# A minibinder against the molybdopterin synthase catalytic subunit

The surface that the binder covered on the molybdopterin synthase catalytic subunit was made of a helix, the loop leading into it, and neighbouring strands. Aromatic rings, a methionine and a proline lay in the middle, with charged side chains around the rim.

Target sequence: MGSNYLKLTFDKLDVGEINELVAHESCGAVALFVGTTRDNFDGKEVVLLQYEAYEAMALKSMNHICEELRGRWTDLVHIGIHHRLGTVPVKEASVVIAISSPHREAALEAVRWAIDELKKSVPVWKKEQYAEGQGCSEWKENKECTWSKAYKDNHIL

Starting binder, 63 residues in three helices: DDLERLDRILSRMDFEEVKPYKKIFLELNGDLIKNGEGAEAAEARIALRRIDRYEAIKLREAQ

A model of the two together, with the target as the first chain:
């Protein structure tokens, strides 16, 4: 019987820790996906990403992903999904998926499916912060702030 | 608190992002009902009502 190790955290992700959580003596493979912040998006220079989540629903969604993974690949042992919240600078990890299996094919296939499904179904919101003068996320936040200002002024909260 | 965080997300969200974000919660609600997880589905519907209210605000602002 395998375990699911799910975490949302504002701390920097520890890939080694997650790898150790999913390692098991019956497994010949741990497959990993490490999603990192790139320095570009839509031709603009990105300096960091901001992540926010409805945490209870995000954790529930991640658990449902684990249930589907185990239904599709019956020999998976441990599944780890850690997602970082808050500010994630360029080159740093926002998400780590680790899956252990007796054999590499199942582990690799499952990880590929899991990241695609995570991006589609987990309510984690992402915003880019761009370099100065390129419609940076401060400008996107200012545009959002225009919406946010109107929202607050109407006292709908 | 998740609802306060949701309000912050929605207040910062561009209008075009609202519909895809809402879809995630709609699908989650459906999956939770299908799996017999009624309490969690009800929580998803609370979130959906907030998204609906905020979508209406953003729509009025765009007009």

Every verdict on binding is a prediction from a modelled interface; neither structures nor outcomes were measured. Each mutant was made from the best design so far, called the parent, and compared with it.

## The central patch and its surroundings

The first mutant was L6G/I24F. In binder helix 1, Leu6 had rested on target Tyr54, while Ile24 in helix 2 had lain against target Ser121, Val122 and Pro123. Predicted binding went sharply downward. The mutant could not be placed on the target with confidence. Glycine removes packing surface and destabilizes helices, and phenylalanine may have been too bulky, but the two effects could not be separated.

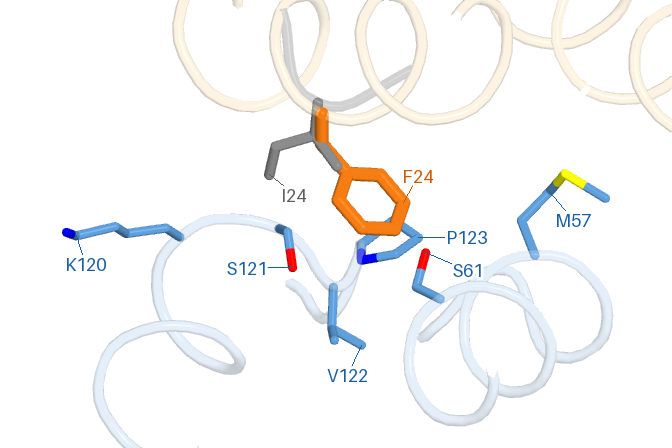
I24F near target Ser121, Val122 and Pro123, with the old side chain gray, the new one orange and target residues blue. The close-ups each come from a single predicted structure, whose polar contacts are dashed; the description keeps to bonds found in a majority of the models.

F25S/N35F altered helix 2, where Phe25 had touched target Tyr54, Met57 and Pro123, and Asn35 had only grazed target His64 and Glu67. In the model, the pair rendered the binder far less sticky toward the target. No reliable complex emerged. Serine probably could not replace a ring spanning the hydrophobic patch, although N35F may have contributed.

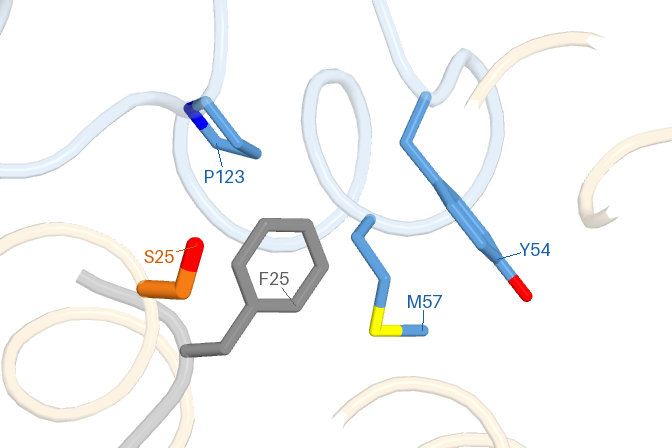
F25S beside target Tyr54, Met57 and Pro123.

N29D put a negative charge on helix 2, where Asn29 had made no lasting contact with the target. After this change, the binder was predicted to bind more loosely. Asp29 found no partner either, the binder shifted, and its Arg5 stopped resting on target Ala53. The contacts gave no clear explanation for the shift.

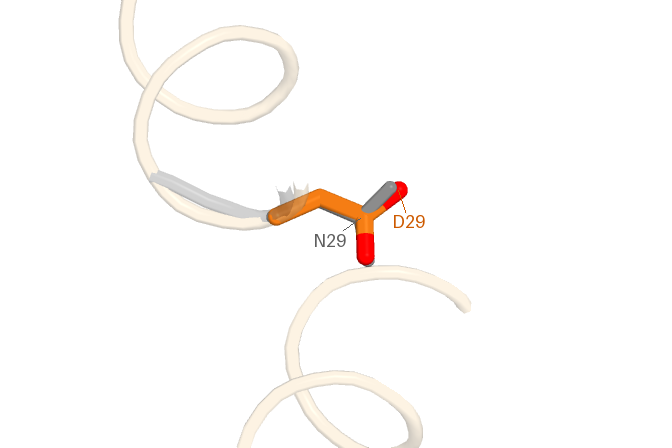
N29D, with no target residue near enough to draw.

R49K exchanged one positive side chain for another in helix 3, where Arg49 had no regular target partner. Predicted binding stayed about level, and the parent was kept. Lys49 likewise stayed free of the target, which probably explained the tolerance. Binder Arg5 again lost its contact with target Ala53, suggesting that this contact mattered little by itself.

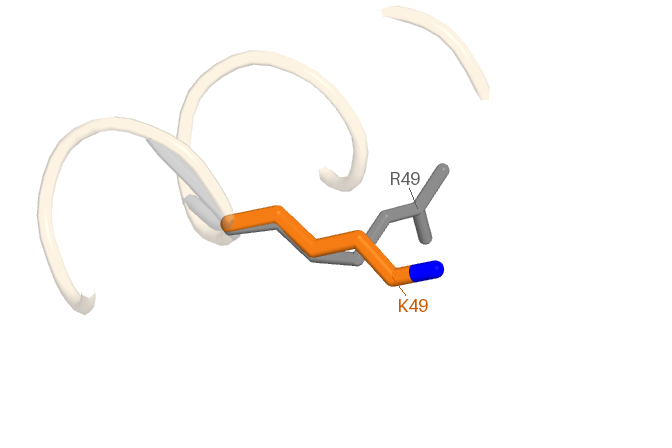
R49K, with no target residue within drawing range.

## The edge around target Trp125

D14N/E17D changed two acidic binder residues. Asp14, in the loop after helix 1, had formed a salt bridge with target Lys127, and Glu17 in helix 2 had hydrogen-bonded to target Trp125. The changes left the modelled binder much less sticky. Asn14 lost the bridge, and Asp17 only brushed Trp125. The binder moved, gaining contacts along the target helix but bringing its Glu37 near the like charge of target Glu67. Neutralizing one acid, shortening the other, or both may have released this edge.

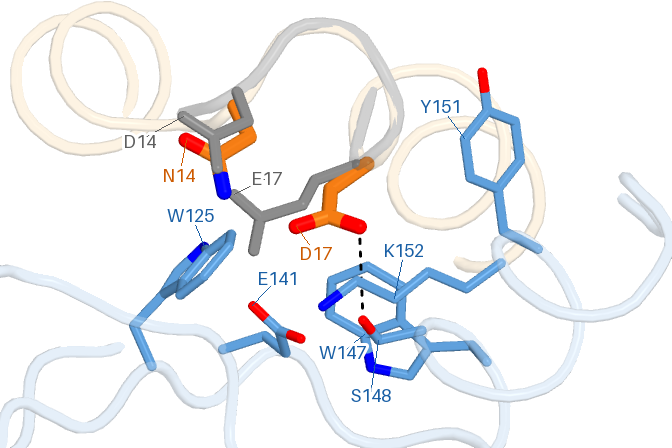
D14N/E17D near target Trp125, Glu141, Trp147 and Lys152.

## Along the target helix

In L28E/Y54E, acids replaced Leu28 of helix 2, which had leaned on target Met57, and the binder's own Tyr54 in helix 3, which had touched target Tyr151. Afterward, the binder was expected to bind far more loosely. Its position on the target became uncertain. Burying a charge against methionine is costly and may have been the cause, but the lost tyrosine could also have mattered.

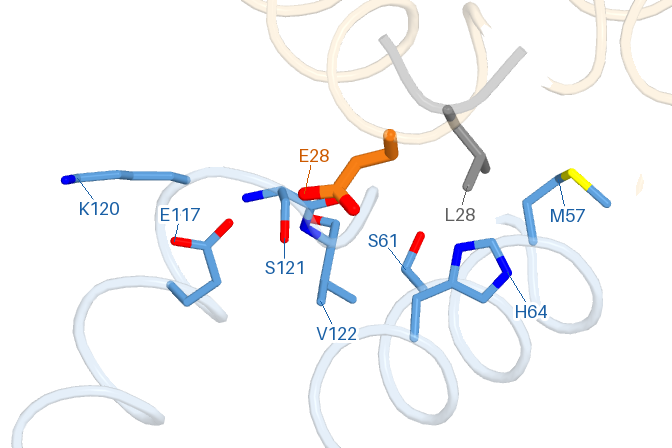
L28E among target Met57, Ser61, His64 and Ser121.

L28Q/K58M replaced the same leucine beside target Met57, along with Lys58 of helix 3, which had lain on target Trp147. Computed binding moved in neither direction to speak of, so the parent stayed. Gln28 packed against target Met57 and Lys60 and hydrogen-bonded to Ser61 and the Met57 backbone. Binder Met58 made no lasting contact, and a shift in position cost Glu17 its hydrogen bond to target Trp125. A neutral amide seemed to fit at position 28, with gains and losses perhaps cancelling.

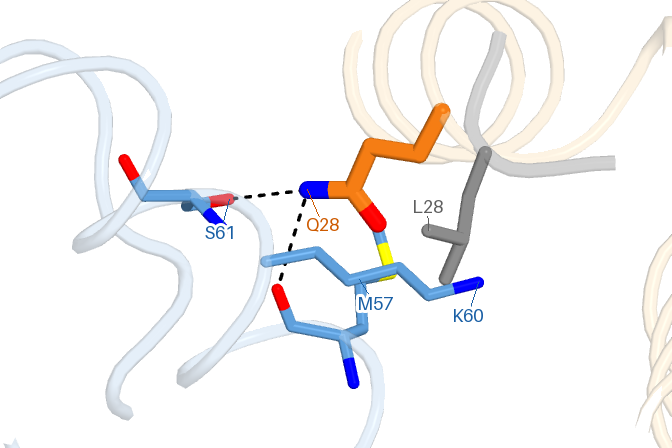
L28Q beside target Met57, Lys60 and Ser61.

N29D/R50I combined the earlier helix 2 change with one in helix 3. Neither Asn29 nor Arg50 had touched the target consistently. In the prediction, the pair made the binder stickier, and this mutant became the parent. The binder settled differently: Asp29 formed a salt bridge with target Lys60, and binder Tyr21 and Ile24 reached target Met57, although Ile24 left target Ser121 and Glu17 lost its hydrogen bond to target Trp125.

Ile50 had no target partner. Since N29D alone had been unfavorable, R50I presumably acted indirectly, perhaps by allowing an arrangement in which the acid met the lysine. It was never tried by itself.

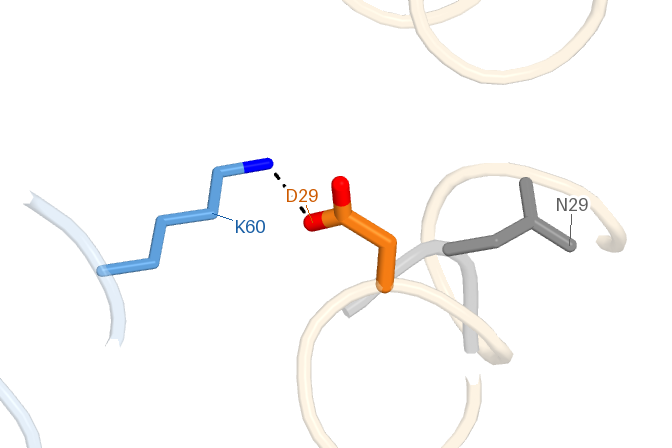
N29D beside target Lys60.

## Around the rim and across the centre

F15V shortened a side chain at the start of helix 2, where Phe15 had no persistent target contact in the new parent. After F15V, the binder was predicted to bind much as before, and the change was not kept. Val15 was also unengaged, so the ring appeared dispensable. Nearby, binder Glu16 and Pro20 picked up target Tyr151 and Trp147, respectively, while binder Glu17 approached the like-charged target Glu141.

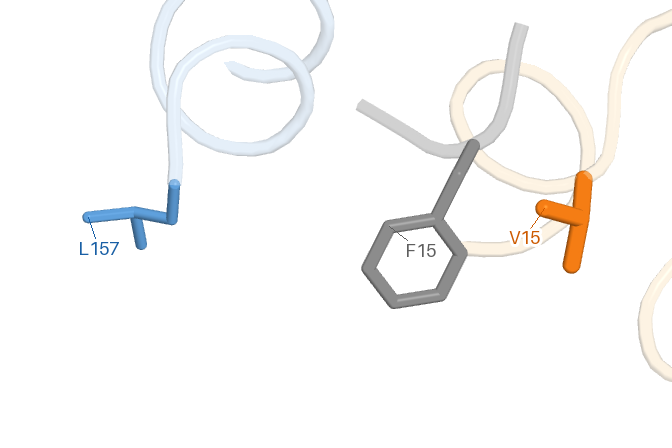
F15V with target Leu157.

D2K reversed a charge at the start of helix 1. Asp2 had nestled against target Tyr54 and Glu55 and hydrogen-bonded to the backbone of Glu55 and Ala56, despite sharing the charge of Glu55. Predicted binding fell steeply. No dependable placement was found. A short carboxylate can accept hydrogen bonds from the exposed amides at the start of a target helix, whereas lysine cannot. Those bonds probably outweighed the nearby repulsion.

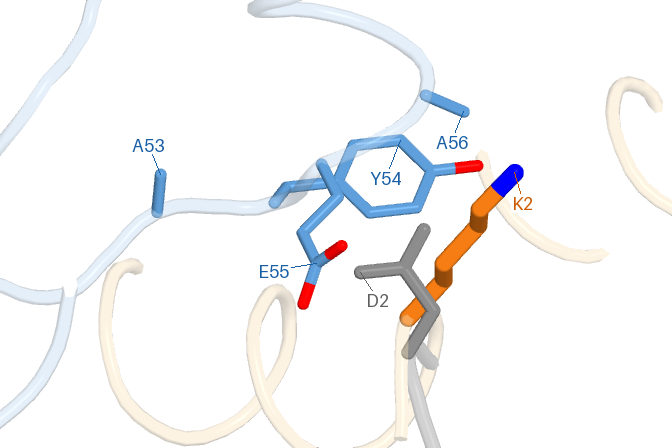
D2K beside target Ala53, Tyr54, Glu55 and Ala56.

L28F put a ring in helix 2 where Leu28 had fitted against target Met57 and Ser61. This rendered the modelled binder far less sticky. The model could not settle on a complex. Since glutamine had been accommodated in an earlier parent, the site seemed to tolerate some polarity more readily than rigid bulk.

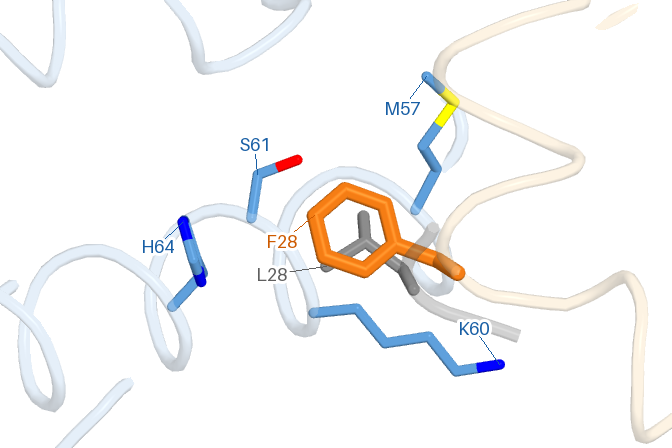
L28F among target Met57, Lys60, Ser61 and His64.

E17Y replaced the helix 2 glutamate that lay against target Trp125. With tyrosine there, the binder was expected to bind about as before, and the parent was retained. Tyr17 touched target Lys152 and His155 and hydrogen-bonded to the Lys152 backbone, while binder Tyr21 reached target Trp125 and binder Arg12 met target Tyr151. The new contacts, largely near the end of the target chain, apparently offered no net advantage.

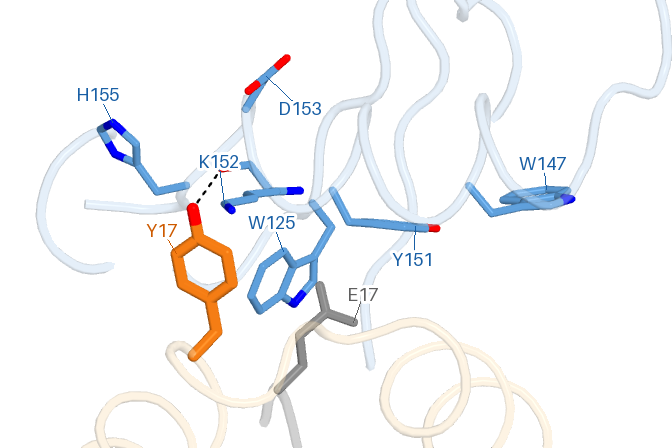
E17Y near target Trp125, Tyr151, Lys152 and His155.

D14N/D29N neutralized two binder acids. In this parent, Asp14 in the loop had paired with target Lys152, and Asp29 in helix 2 with target Lys60. The direction of computed binding was strongly downward. Asn14 lost contact, while Asn29 still touched Lys60 through a hydrogen bond in place of the salt bridge. Lost charge pairing was the likely cause, although neither bridge was tested separately.

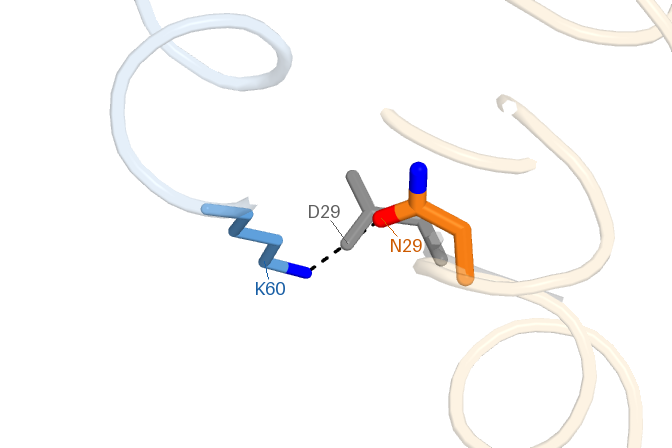
D29N beside target Lys60.

L6D/I24K placed charges where Leu6 of helix 1 had covered target Tyr54 and Ile24 of helix 2 had met target Met57. In the model, these changes made the binder much less sticky. No trustworthy arrangement remained. Either charge could have suited its nonpolar neighbour poorly. Both mutants lacking Leu6 fared badly, but both also changed position 24, so the importance of the leucine remained an inference.

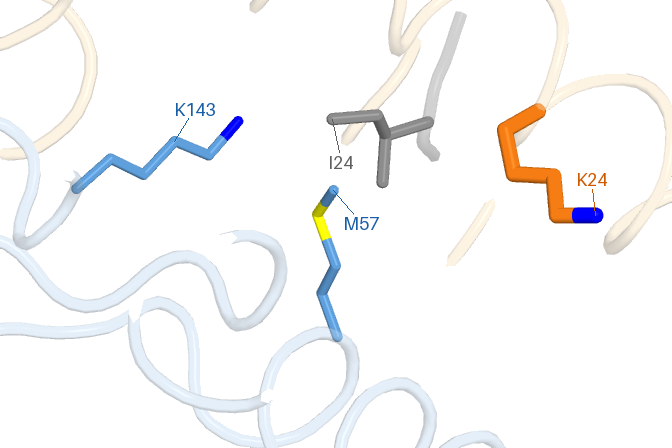
I24K near target Met57 and Lys143.

R5D reversed the charge of Arg5 in helix 1, which had formed a salt bridge with target Glu55. After R5D, the binder was predicted to hold far more loosely. Where it would sit was unclear. An acid facing target Glu55, with Glu52 nearby, probably turned attraction into repulsion.

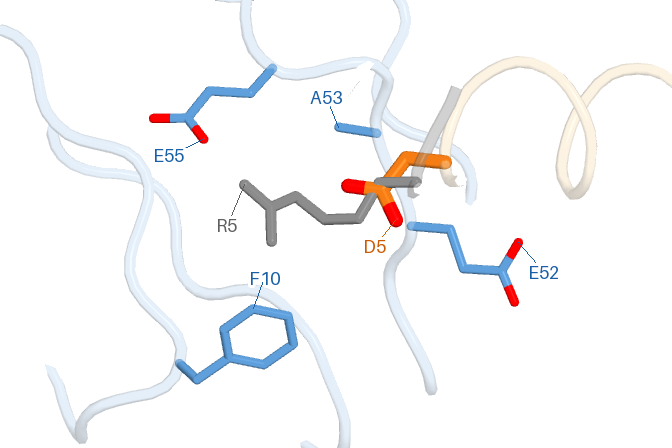
R5D near target Glu52, Ala53 and Glu55.

## Target Met57, Pro123 and the neighbouring strands

I24Q introduced a neutral amide in helix 2, where Ile24 had rested on target Met57. Predicted binding moved upward, and this mutant became the parent. Gln24 kept the Met57 contact and added a hydrogen bond to the backbone of target Ser121. Glutamine probably suited this border of the hydrophobic patch because its methylene groups could pack while its tip reached a polar partner, without the charge of lysine or the bulk of phenylalanine.

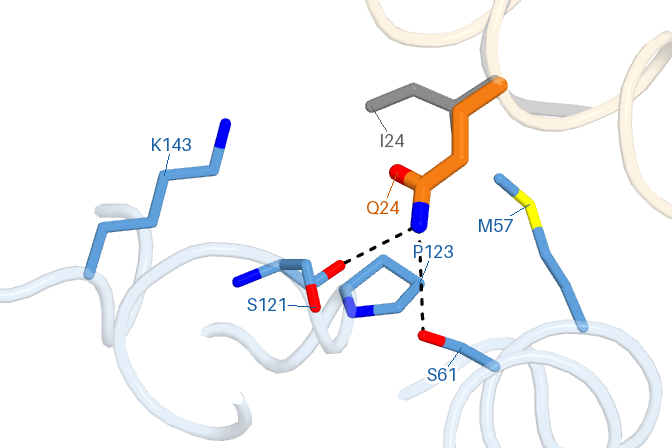
I24Q among target Met57, Ser61, Ser121 and Pro123.

Y21F removed the hydroxyl from Tyr21 in helix 2, whose ring had lain across target Met57 and Pro123. The modelled binder was hardly more or less sticky, and tyrosine was kept. Phe21 stayed on Met57 and touched target Trp125 instead of Pro123. The hydroxyl therefore seemed to contribute little.

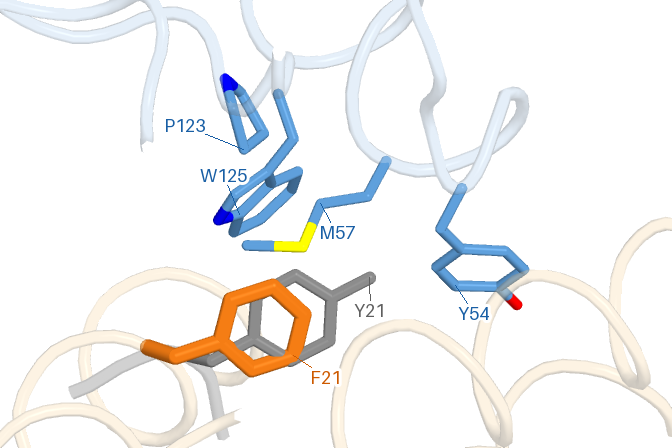
Y21F among target Tyr54, Met57, Pro123 and Trp125.

R12S shortened Arg12 at the end of helix 1, which had paired with target Glu52 and leaned on target Trp139. After this change, the binder was expected to bind more loosely. Ser12 only skimmed Trp139, and the salt bridge was gone. Serine presumably lacked both the reach and the charge for this site.

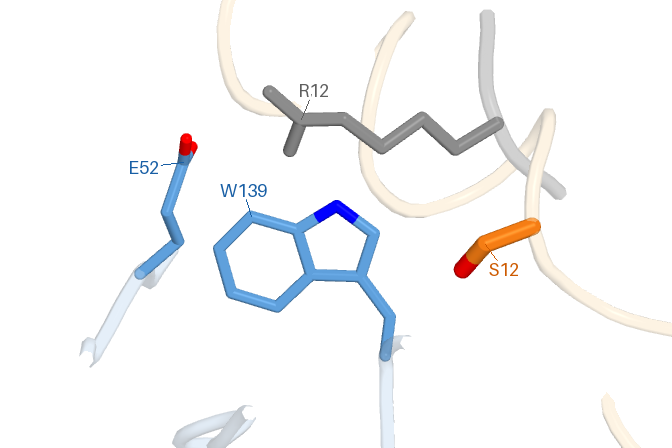
R12S near target Glu52 and Trp139.

Y21I put a branched aliphatic side chain in place of the helix 2 tyrosine that covered target Met57 and Pro123. Computed binding dropped sharply. The binder could no longer be positioned with any certainty. Set beside the tolerated phenylalanine, this suggested that hydrophobicity alone was insufficient and that the site needed the reach and flat face of a ring.

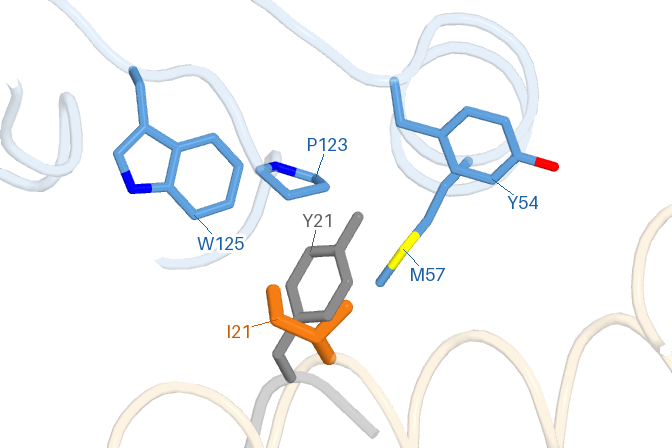
Y21I among target Tyr54, Met57, Pro123 and Trp125.

## The whole interface

The best design carried I24Q/N29D/R50I. Its interface was modelled with confidence, and it was predicted to bind far better than the starting binder.

Final sequence: DDLERLDRILSRMDFEEVKPYKKQFLELDGDLIKNGEGAEAAEARIALRIIDRYEAIKLREAQ

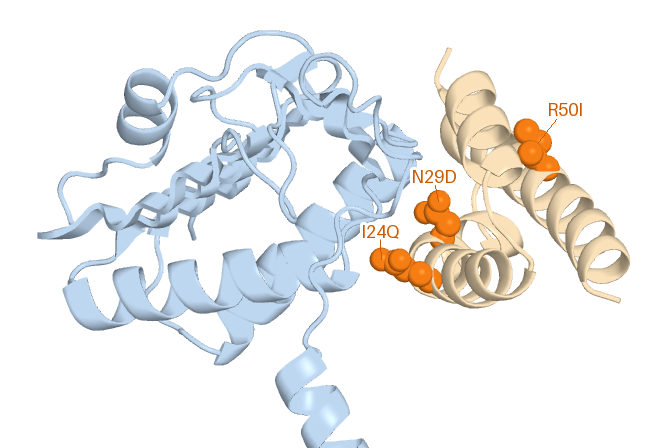
The final complex, with the target pale blue, the binder pale orange and the I24Q/N29D/R50I side chains as orange spheres.

The predictions favored a binder that covered target Tyr54, Met57 and Pro123 with well-fitted, uncharged side chains. Binder position 21 called for an aromatic ring, either tyrosine or phenylalanine. Position 24 did best with glutamine, which combined packing with a backbone hydrogen bond. Position 28 suited leucine and, in a double mutant, tolerated glutamine. Binder Leu6 and Phe25 also appeared to carry the central contact, although each was changed only alongside another residue.

At the rim, the predictions favored binder Asp2 against the backbone at the start of the target helix, and long, positive side chains at binder positions 5 and 12, facing target Glu55 and Glu52. An acid at position 29, opposite target Lys60, was favored only in company with Ile50. Keeping binder Asp14 looked prudent, though its role was never isolated and it had no steady contact in the final complex. Binder positions 15, 17 and 49 each accepted the single change tried there.

The clearest things to avoid were charge reversal at binder position 2 or 5, a bulky ring at 28, loss of the ring at 21 and serine at 12. The double mutants also argued, less directly, against placing charged or very small residues over the hydrophobic centre.